The target is a DinB-like domain-containing protein.

Target sequence: MFLIGFNLDVNIFLKKPIMLRNKLIQKVQNLDIEMDQLFNELKGNSFETLNKKKDANTWSPIQILDHIILSERLSLGYCKKKLSFDPKLKTANFRTWINGRLISWSLQSPFKFKAPDVVTSDKLVAESELGLIKEKWKALRAELLAFIHNVPEKYIDKEVYKHPFGLRMSLNGMLDFYKSHFRRHRKQLRQRI

Starting binder sequence: DFDFDFEFTVDEGDEEEALPYLLIQHAALFYIIENANDDDDDKDDVRAAKKIYLQMSKAIYGR

Co-folded model of the target and the binder:
Amino acid sequence: MFLIGFNLDVNIFLKKPIMLRNKLIQKVQNLDIEMDQLFNELKGNSFETLNKKKDANTWSPIQILDHIILSERLSLGYCKKKLSFDPKLKTANFRTWINGRLISWSLQSPFKFKAPDVVTSDKLVAESELGLIKEKWKALRAELLAFIHNVPEKYIDKEVYKHPFGLRMSLNGMLDFYKSHFRRHRKQLRQRI
Amino acid sequence: DFDFDFEFTVDEGDEEEALPYLLIQHAALFYIIENANDDDDDKDDVRAAKKIYLQMSKAIYGR
Repeated sequence: MFLIGFNLDVNIFLKKPIMLRNKLIQKVQNLDIEMDQLFNELKGNSFETLNKKKDANTWSPIQILDHIILSERLSLGYCKKKLSFDPKLKTANFRTWINGRLISWSLQSPFKFKAPDVVTSDKLVAESELGLIKEKWKALRAELLAFIHNVPEKYIDKEVYKHPFGLRMSLNGMLDFYKSHFRRHRKQLRQRI
Repeated sequence: DFDFDFEFTVDEGDEEEALPYLLIQHAALFYIIENANDDDDDKDDVRAAKKIYLQMSKAIYGR
């Protein structure tokens, strides 16, 4: 009885950070599944169709993909830079969860947003091959996965990320943002094909 | 700095679909503002939340 209780308590304390990291890894893997499905959907389209702009004020399908990639790169870059200072960070709480929900709900809504200048038009490739965009995104997702594997245990449940709208999130909230942002732009992309 | 203003519009004809999102987000933002404490990390969240709250209030109340 005593040994069983001791082992359970030790296992609980040791498992929580491992369980949180494994949850983040699973979320990255699920994002990659949806990404691969989209590229399979796009394979049959010509270079011209994928690089065609409806007008000067719209993005081509390739530019929509490049926008998602740029958003994910800047978000990952923020986290890497933030953690490079070895900062003292607040543990994610219910408010941190609400911050994540506000962003995800906004992306699911009919709200129209202006993309930040750092992730819009003149920062995007003019044209590209679908295969090159796929390689670029897969390389970034490999960097993300490596980051998640190597993030120090003390940061796994902290407010590591700050969304461009100023709301702080955990890595879990950031990956929920990745999902909502991807799905919103996937819908936009499908309307342009 | 990585901060951008949260600004949104709702197209004419989408108001009924948008309203549930406006109401739930307005309530959530009110919670953040009313439950903020004095530590420095909360100041950034409260500042962002207040900006968004004002925009949601304007959208809900017809301004």

All structures and binding effects described here are computed predictions, and none has been measured in an experiment.

The first trial is E17R, in the binder's first helix, and it is a predicted gain for binding. The starting design has no dependable placement on the target, whereas the variant settles with R17 against the target's P110. No salt bridge appears, so the benefit may come from arginine's long stem lying on the proline ring, or indirectly from the charge reversal. This variant becomes the incumbent, the design on which further swaps are made.

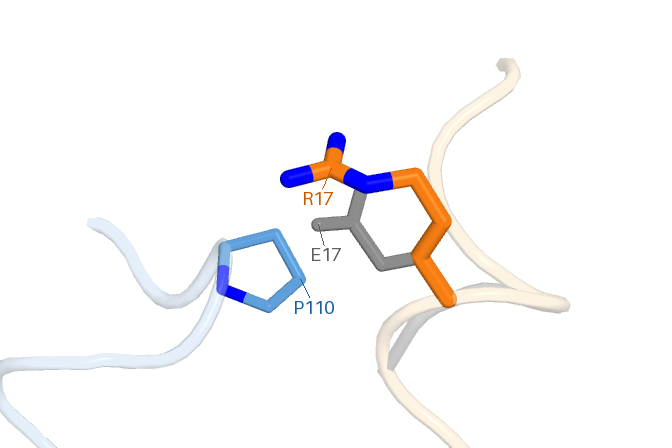
E17R beside target P110, with the old side chain in gray, the new one in orange and the target in blue. Here and below, any dashes link polar atoms that lie close in one sampled model; a bond that most other predictions lack is treated as absent in the text.

Swapping in A18G is expected to make a much weaker binder. A18 rests against the target's F111, and with glycine the binder can no longer be placed reliably. Glycine removes the methyl group and tends to loosen a helix, and either could be responsible.

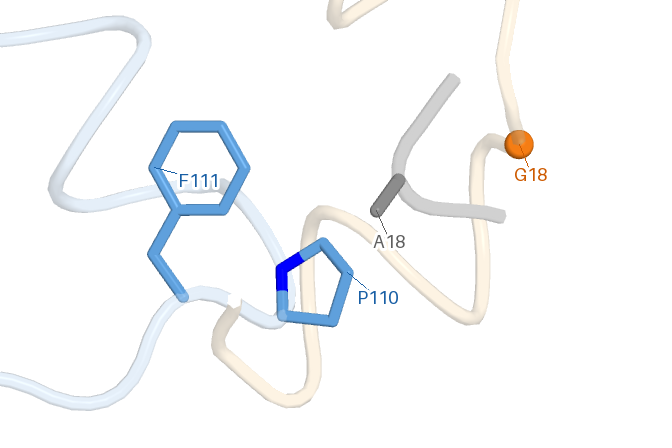
A18G, overlaid on the earlier design's pose, with target P110 and F111.

Predicted affinity after Y31M stands far below the incumbent's. Further along the first helix, Y31 lies against the target's helical F94 and I98, while the methionine variant finds no convincing orientation. A flexible chain is probably a poor substitute for a broad, rigid ring on this patch.

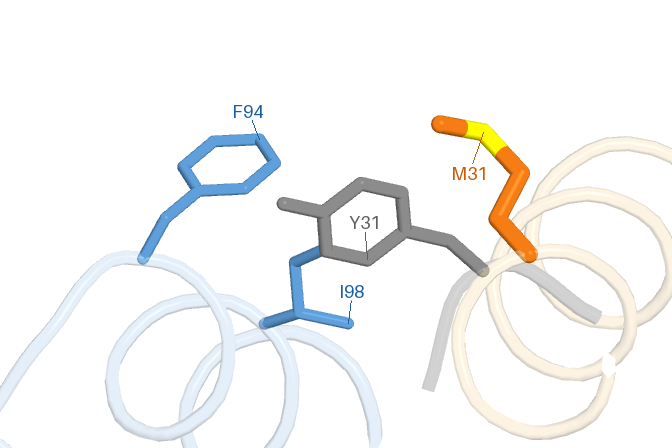
Y31M with target F94 and I98.

In this model, D45E appears to leave the binder far worse at binding. From the second helix, D45 forms a salt bridge with the target's R95, hydrogen-bonds to N99 and the backbone of R168, and leans on R168, all despite the nearby negative charge of target E159. Glutamate keeps the charge, yet the binding mode becomes uncertain, which suggests that an extra methylene overshoots this network.

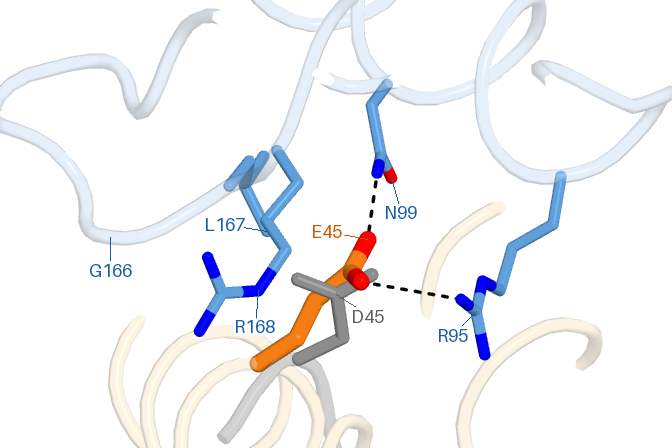
D45E with target R95, N99 and R168.

D45Y, at the same position, is a computed loss for binding, though a less severe one. Again no trustworthy pose remains. Tyrosine is bulky and cannot make the salt bridge to target R95, so together these swaps point to a need for a short acidic side chain.

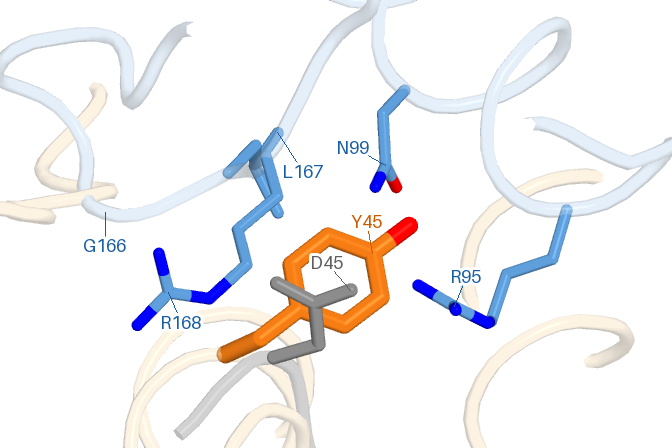
D45Y, overlaid on the earlier design's pose, with target R95, N99 and R168.

With A28V, the prediction is a much weaker binder. A28, in the first helix, only grazes the target's I98, L102 and W105, which might look like room to fill, but the valine variant has no well-defined docking. Its branching close to the backbone may crowd the target helix or strain the binder's own.

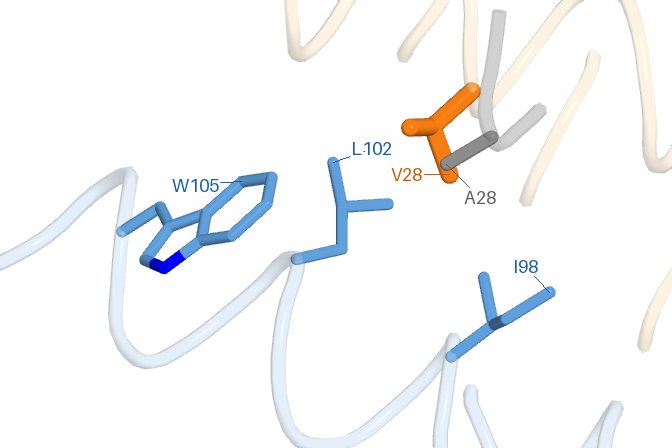
A28V with target I98, L102 and W105.

Modelled affinity after D1F stands about level with the incumbent's. The binder's terminal aspartate has no lasting contact, whereas phenylalanine reaches the target's L74, P116, V118, V119 and P164. However, binder F2 trades target L74 for K162, and binder D41 loses its salt bridge to target R168 while also leaving the like-charged E159. The changes may simply cancel, and the swap is not kept.

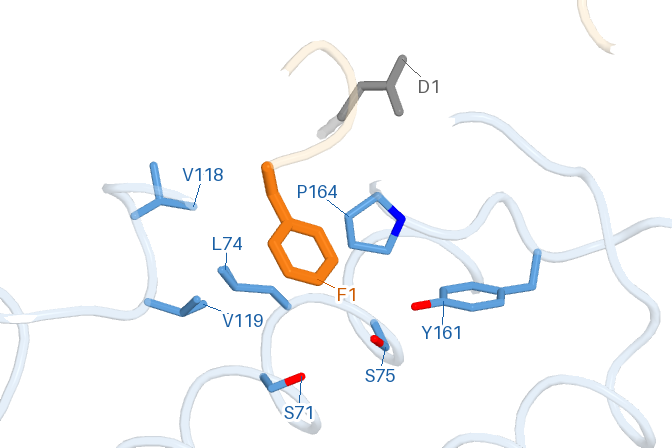
D1F, with the old binder overlaid on the new pose, near target L74, V118, V119 and P164.

I32V appears, in the model, to make the binder better at binding. I32, in the first helix, touches the target's R95 and I98; valine keeps the I98 contact, and its backbone now hydrogen-bonds to R95. Binder D39 also meets target K90, although binder D42 nears the like-charged target E159, and the binder's A18, Y21 and Y31 lose packing against target F111, W105 and I98, respectively. Trimming a methyl group plausibly lets the helix reseat, and V32 joins R17 in the incumbent.

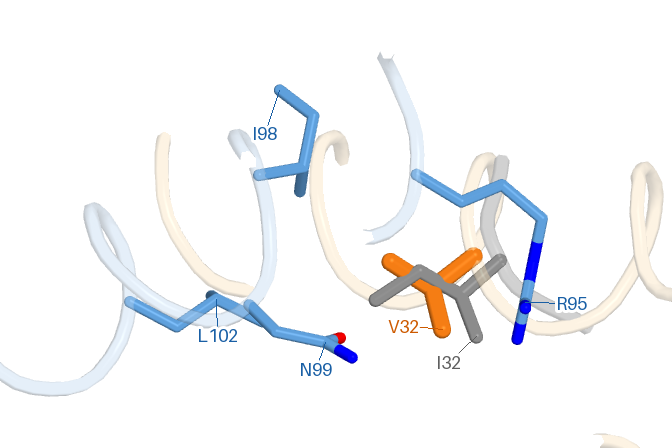
I32V with target R95, I98, N99 and L102.

Q25M is a large predicted gain for binding. Midway along the first helix, Q25 sits against the target's L102 and W105 and hydrogen-bonds to S106 and the L102 backbone. Methionine gives up those bonds but contacts L102, W105, S106 and F111, and binder Y21 regains target W105. This largely nonpolar site seems to prefer a pliable hydrophobic chain to an amide that must shed water to enter. The swap is carried forward.

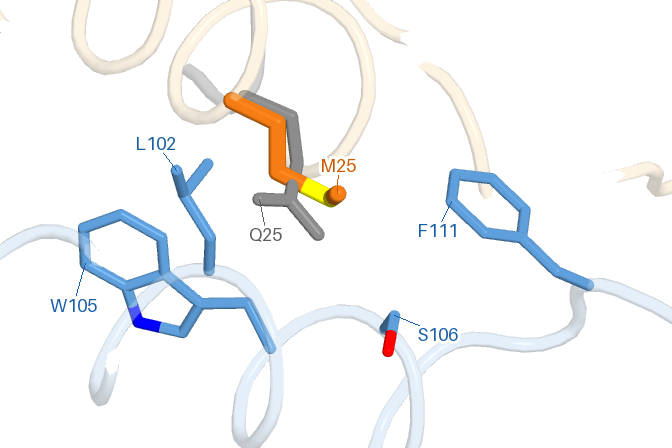
Q25M with target L102, W105, S106 and F111.

Swapping in A28M is predicted to leave the binder far weaker than this new incumbent. A28 now rests on the target's L102, and methionine extends to I98, R101 and W105 as well. Yet the backbone hydrogen bond from binder V32 to target R95 gives way to simple packing, and the binder's N35 and D39 lose target R95 and K90, respectively. Taken with A28V, this suggests that bulk at 28 wedges the helices apart, even when it adds local contacts.

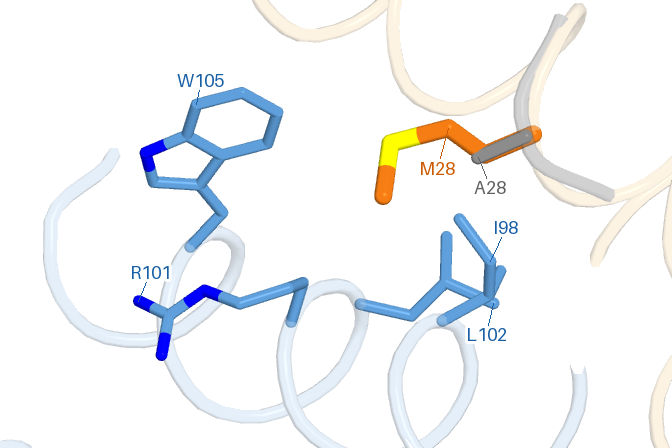
A28M with target I98, R101, L102 and W105.

Computed affinity after H26F falls below the incumbent's. Neither side chain at this first-helix position steadily touches the target, so direct contacts do not explain the result. Elsewhere, binder F6 loses target S106 and F113 and binder D14 loses P110, while the binder's F8 and A48 gain target F165 and L167, and its D45 nears the like-charged E159. An indirect shift in seating is a possible cause.

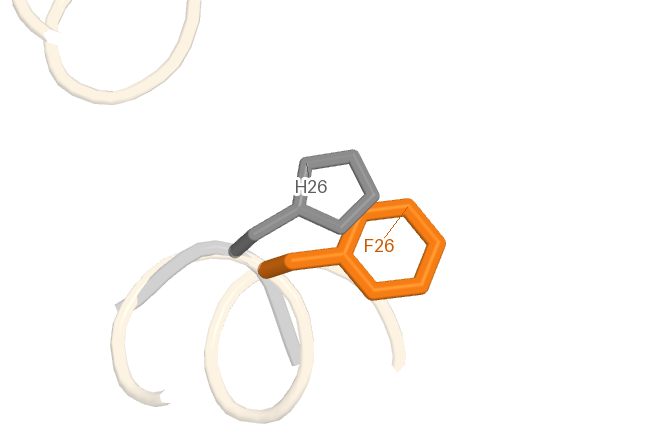
H26F, with no target residue near enough to draw.

In this model, E7Y leaves the binder no better or worse at binding. Both glutamate and tyrosine merely brush the target's K112, F113 and K114 from the binder's N-terminal loop, and neighbouring F6 loses target S106. The ring apparently finds nothing to settle into, and E7 stays.

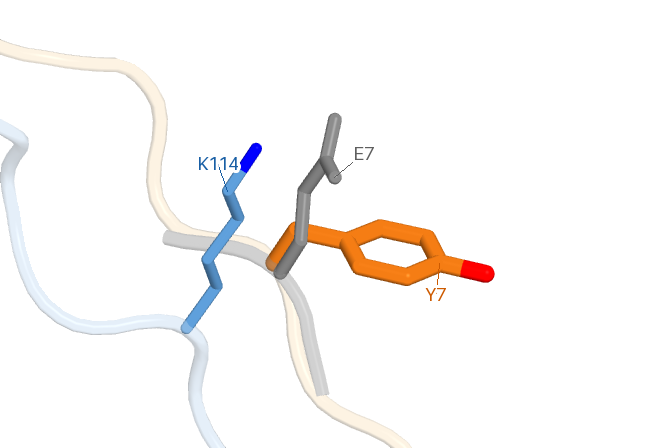
E7Y with target K114.

A18I is a heavy loss for predicted binding. In the incumbent, A18 only skims the target's P110 and F111, and isoleucine leaves the binder without a credible placement. Since glycine also does badly, alanine seems to combine helix support with a size that fits beside this target loop.

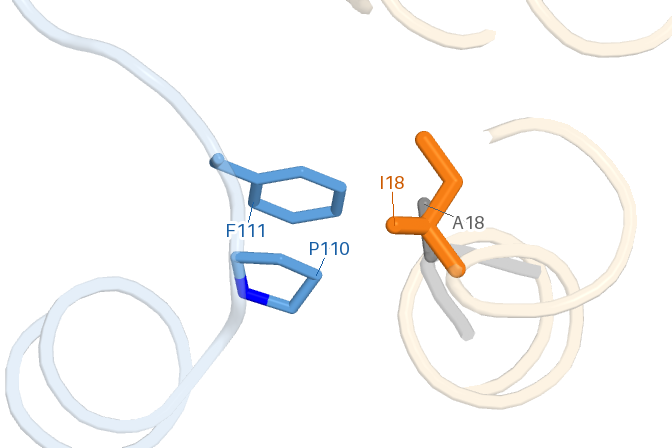
A18I with target P110 and F111.

Swapping in V10I is expected to give an about equally good binder. Either loop residue lies against the target's F111, so the extra carbon adds no new partner, and the incumbent keeps valine.

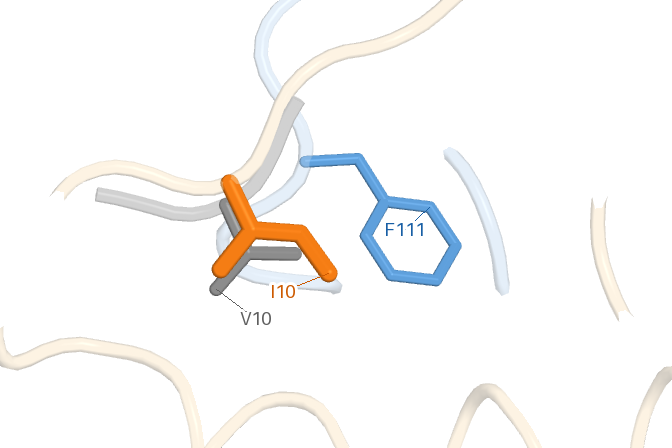
V10I with target F111.

Predicted affinity after E12D is roughly level with the incumbent's. Neither acid holds a contact with the target from this loop position, which probably explains why length matters so little here compared with binder position 45. The swap is not adopted.

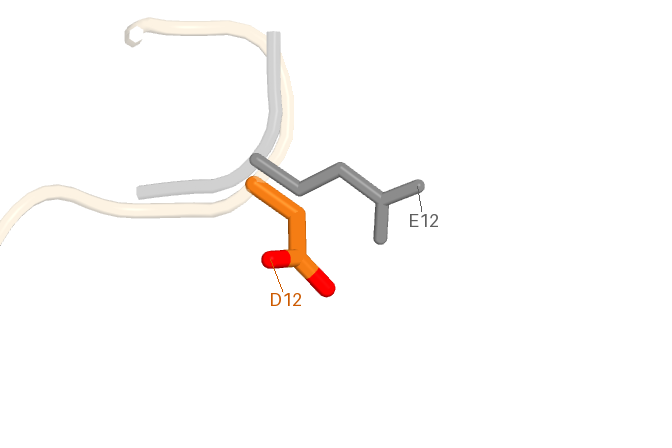
E12D, with no target residue within drawing range.

I52A appears in the model to make the binder worse at binding. I52, in the second helix, has only a glancing contact with the target's L167, and alanine has no steady one. As with A28M, binder V32 trades its hydrogen bond to target R95 for packing, and the binder's N35 and D39 lose their packing on R95 and K90. Isoleucine may therefore brace the binder's helices in a suitable arrangement.

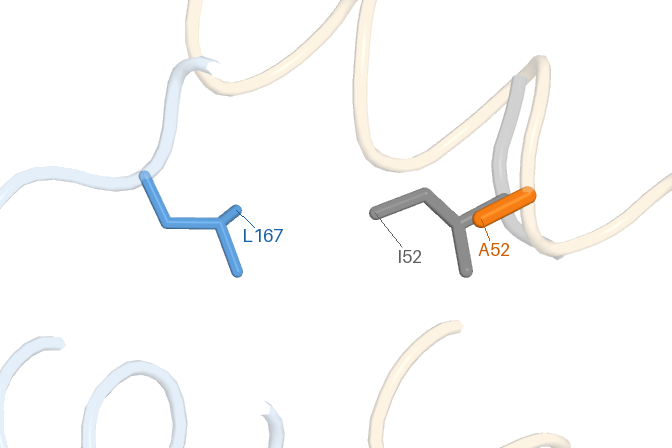
I52A with target L167.

Y31E is a large computed loss for binding. Binder Y31 now lies on the target's F94 and R95, and although glutamate could in principle pair with that arginine, the variant has no reliable pose. With methionine also faring badly, the aromatic ring is the likely requirement.

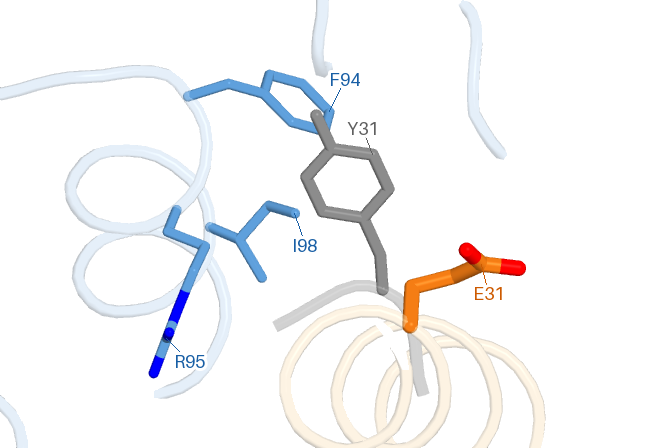
Y31E with target F94, R95 and I98.

The best design overall carries E17R, Q25M and I32V. It is predicted to bind far better than the start, and its interface is modelled with confidence.

Final binder sequence: DFDFDFEFTVDEGDEERALPYLLIMHAALFYVIENANDDDDDKDDVRAAKKIYLQMSKAIYGR

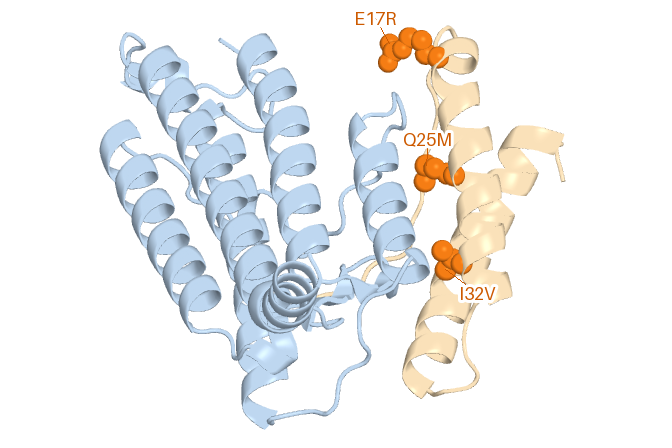
The whole final complex, with the target in pale blue, the binder in pale orange and the side chains that differ from the start as orange spheres.

The predictions favor a binder whose first helix lays nonpolar side chains along the target's F94, I98, L102, W105 and F111. That means methionine at 25, valine in preference to isoleucine at 32, and a tyrosine ring at 31, with arginine at 17 against target P110. Binder positions 18 and 28 do best as alanine. In the binder's N-terminal loop, F2, F4, F6 and F8 cover the target's L74, F111, F113, P116, P164 and F165, though no swap tests them. Around the start of the second helix, the binder's D39, D41, D42, D44 and D45 pair with the target's basic K90, R95, K162 and R168, and position 45 in particular favors aspartate's short reach.

The predictions argue against extra bulk at binder positions 18, 28 or 45, glycine at 18, loss of the ring at 31, phenylalanine at 26 and alanine at 52. The swaps tried at loop positions 1, 7, 10 and 12 make little difference. Added contacts seem worthwhile only when the rest of the interface stays well seated.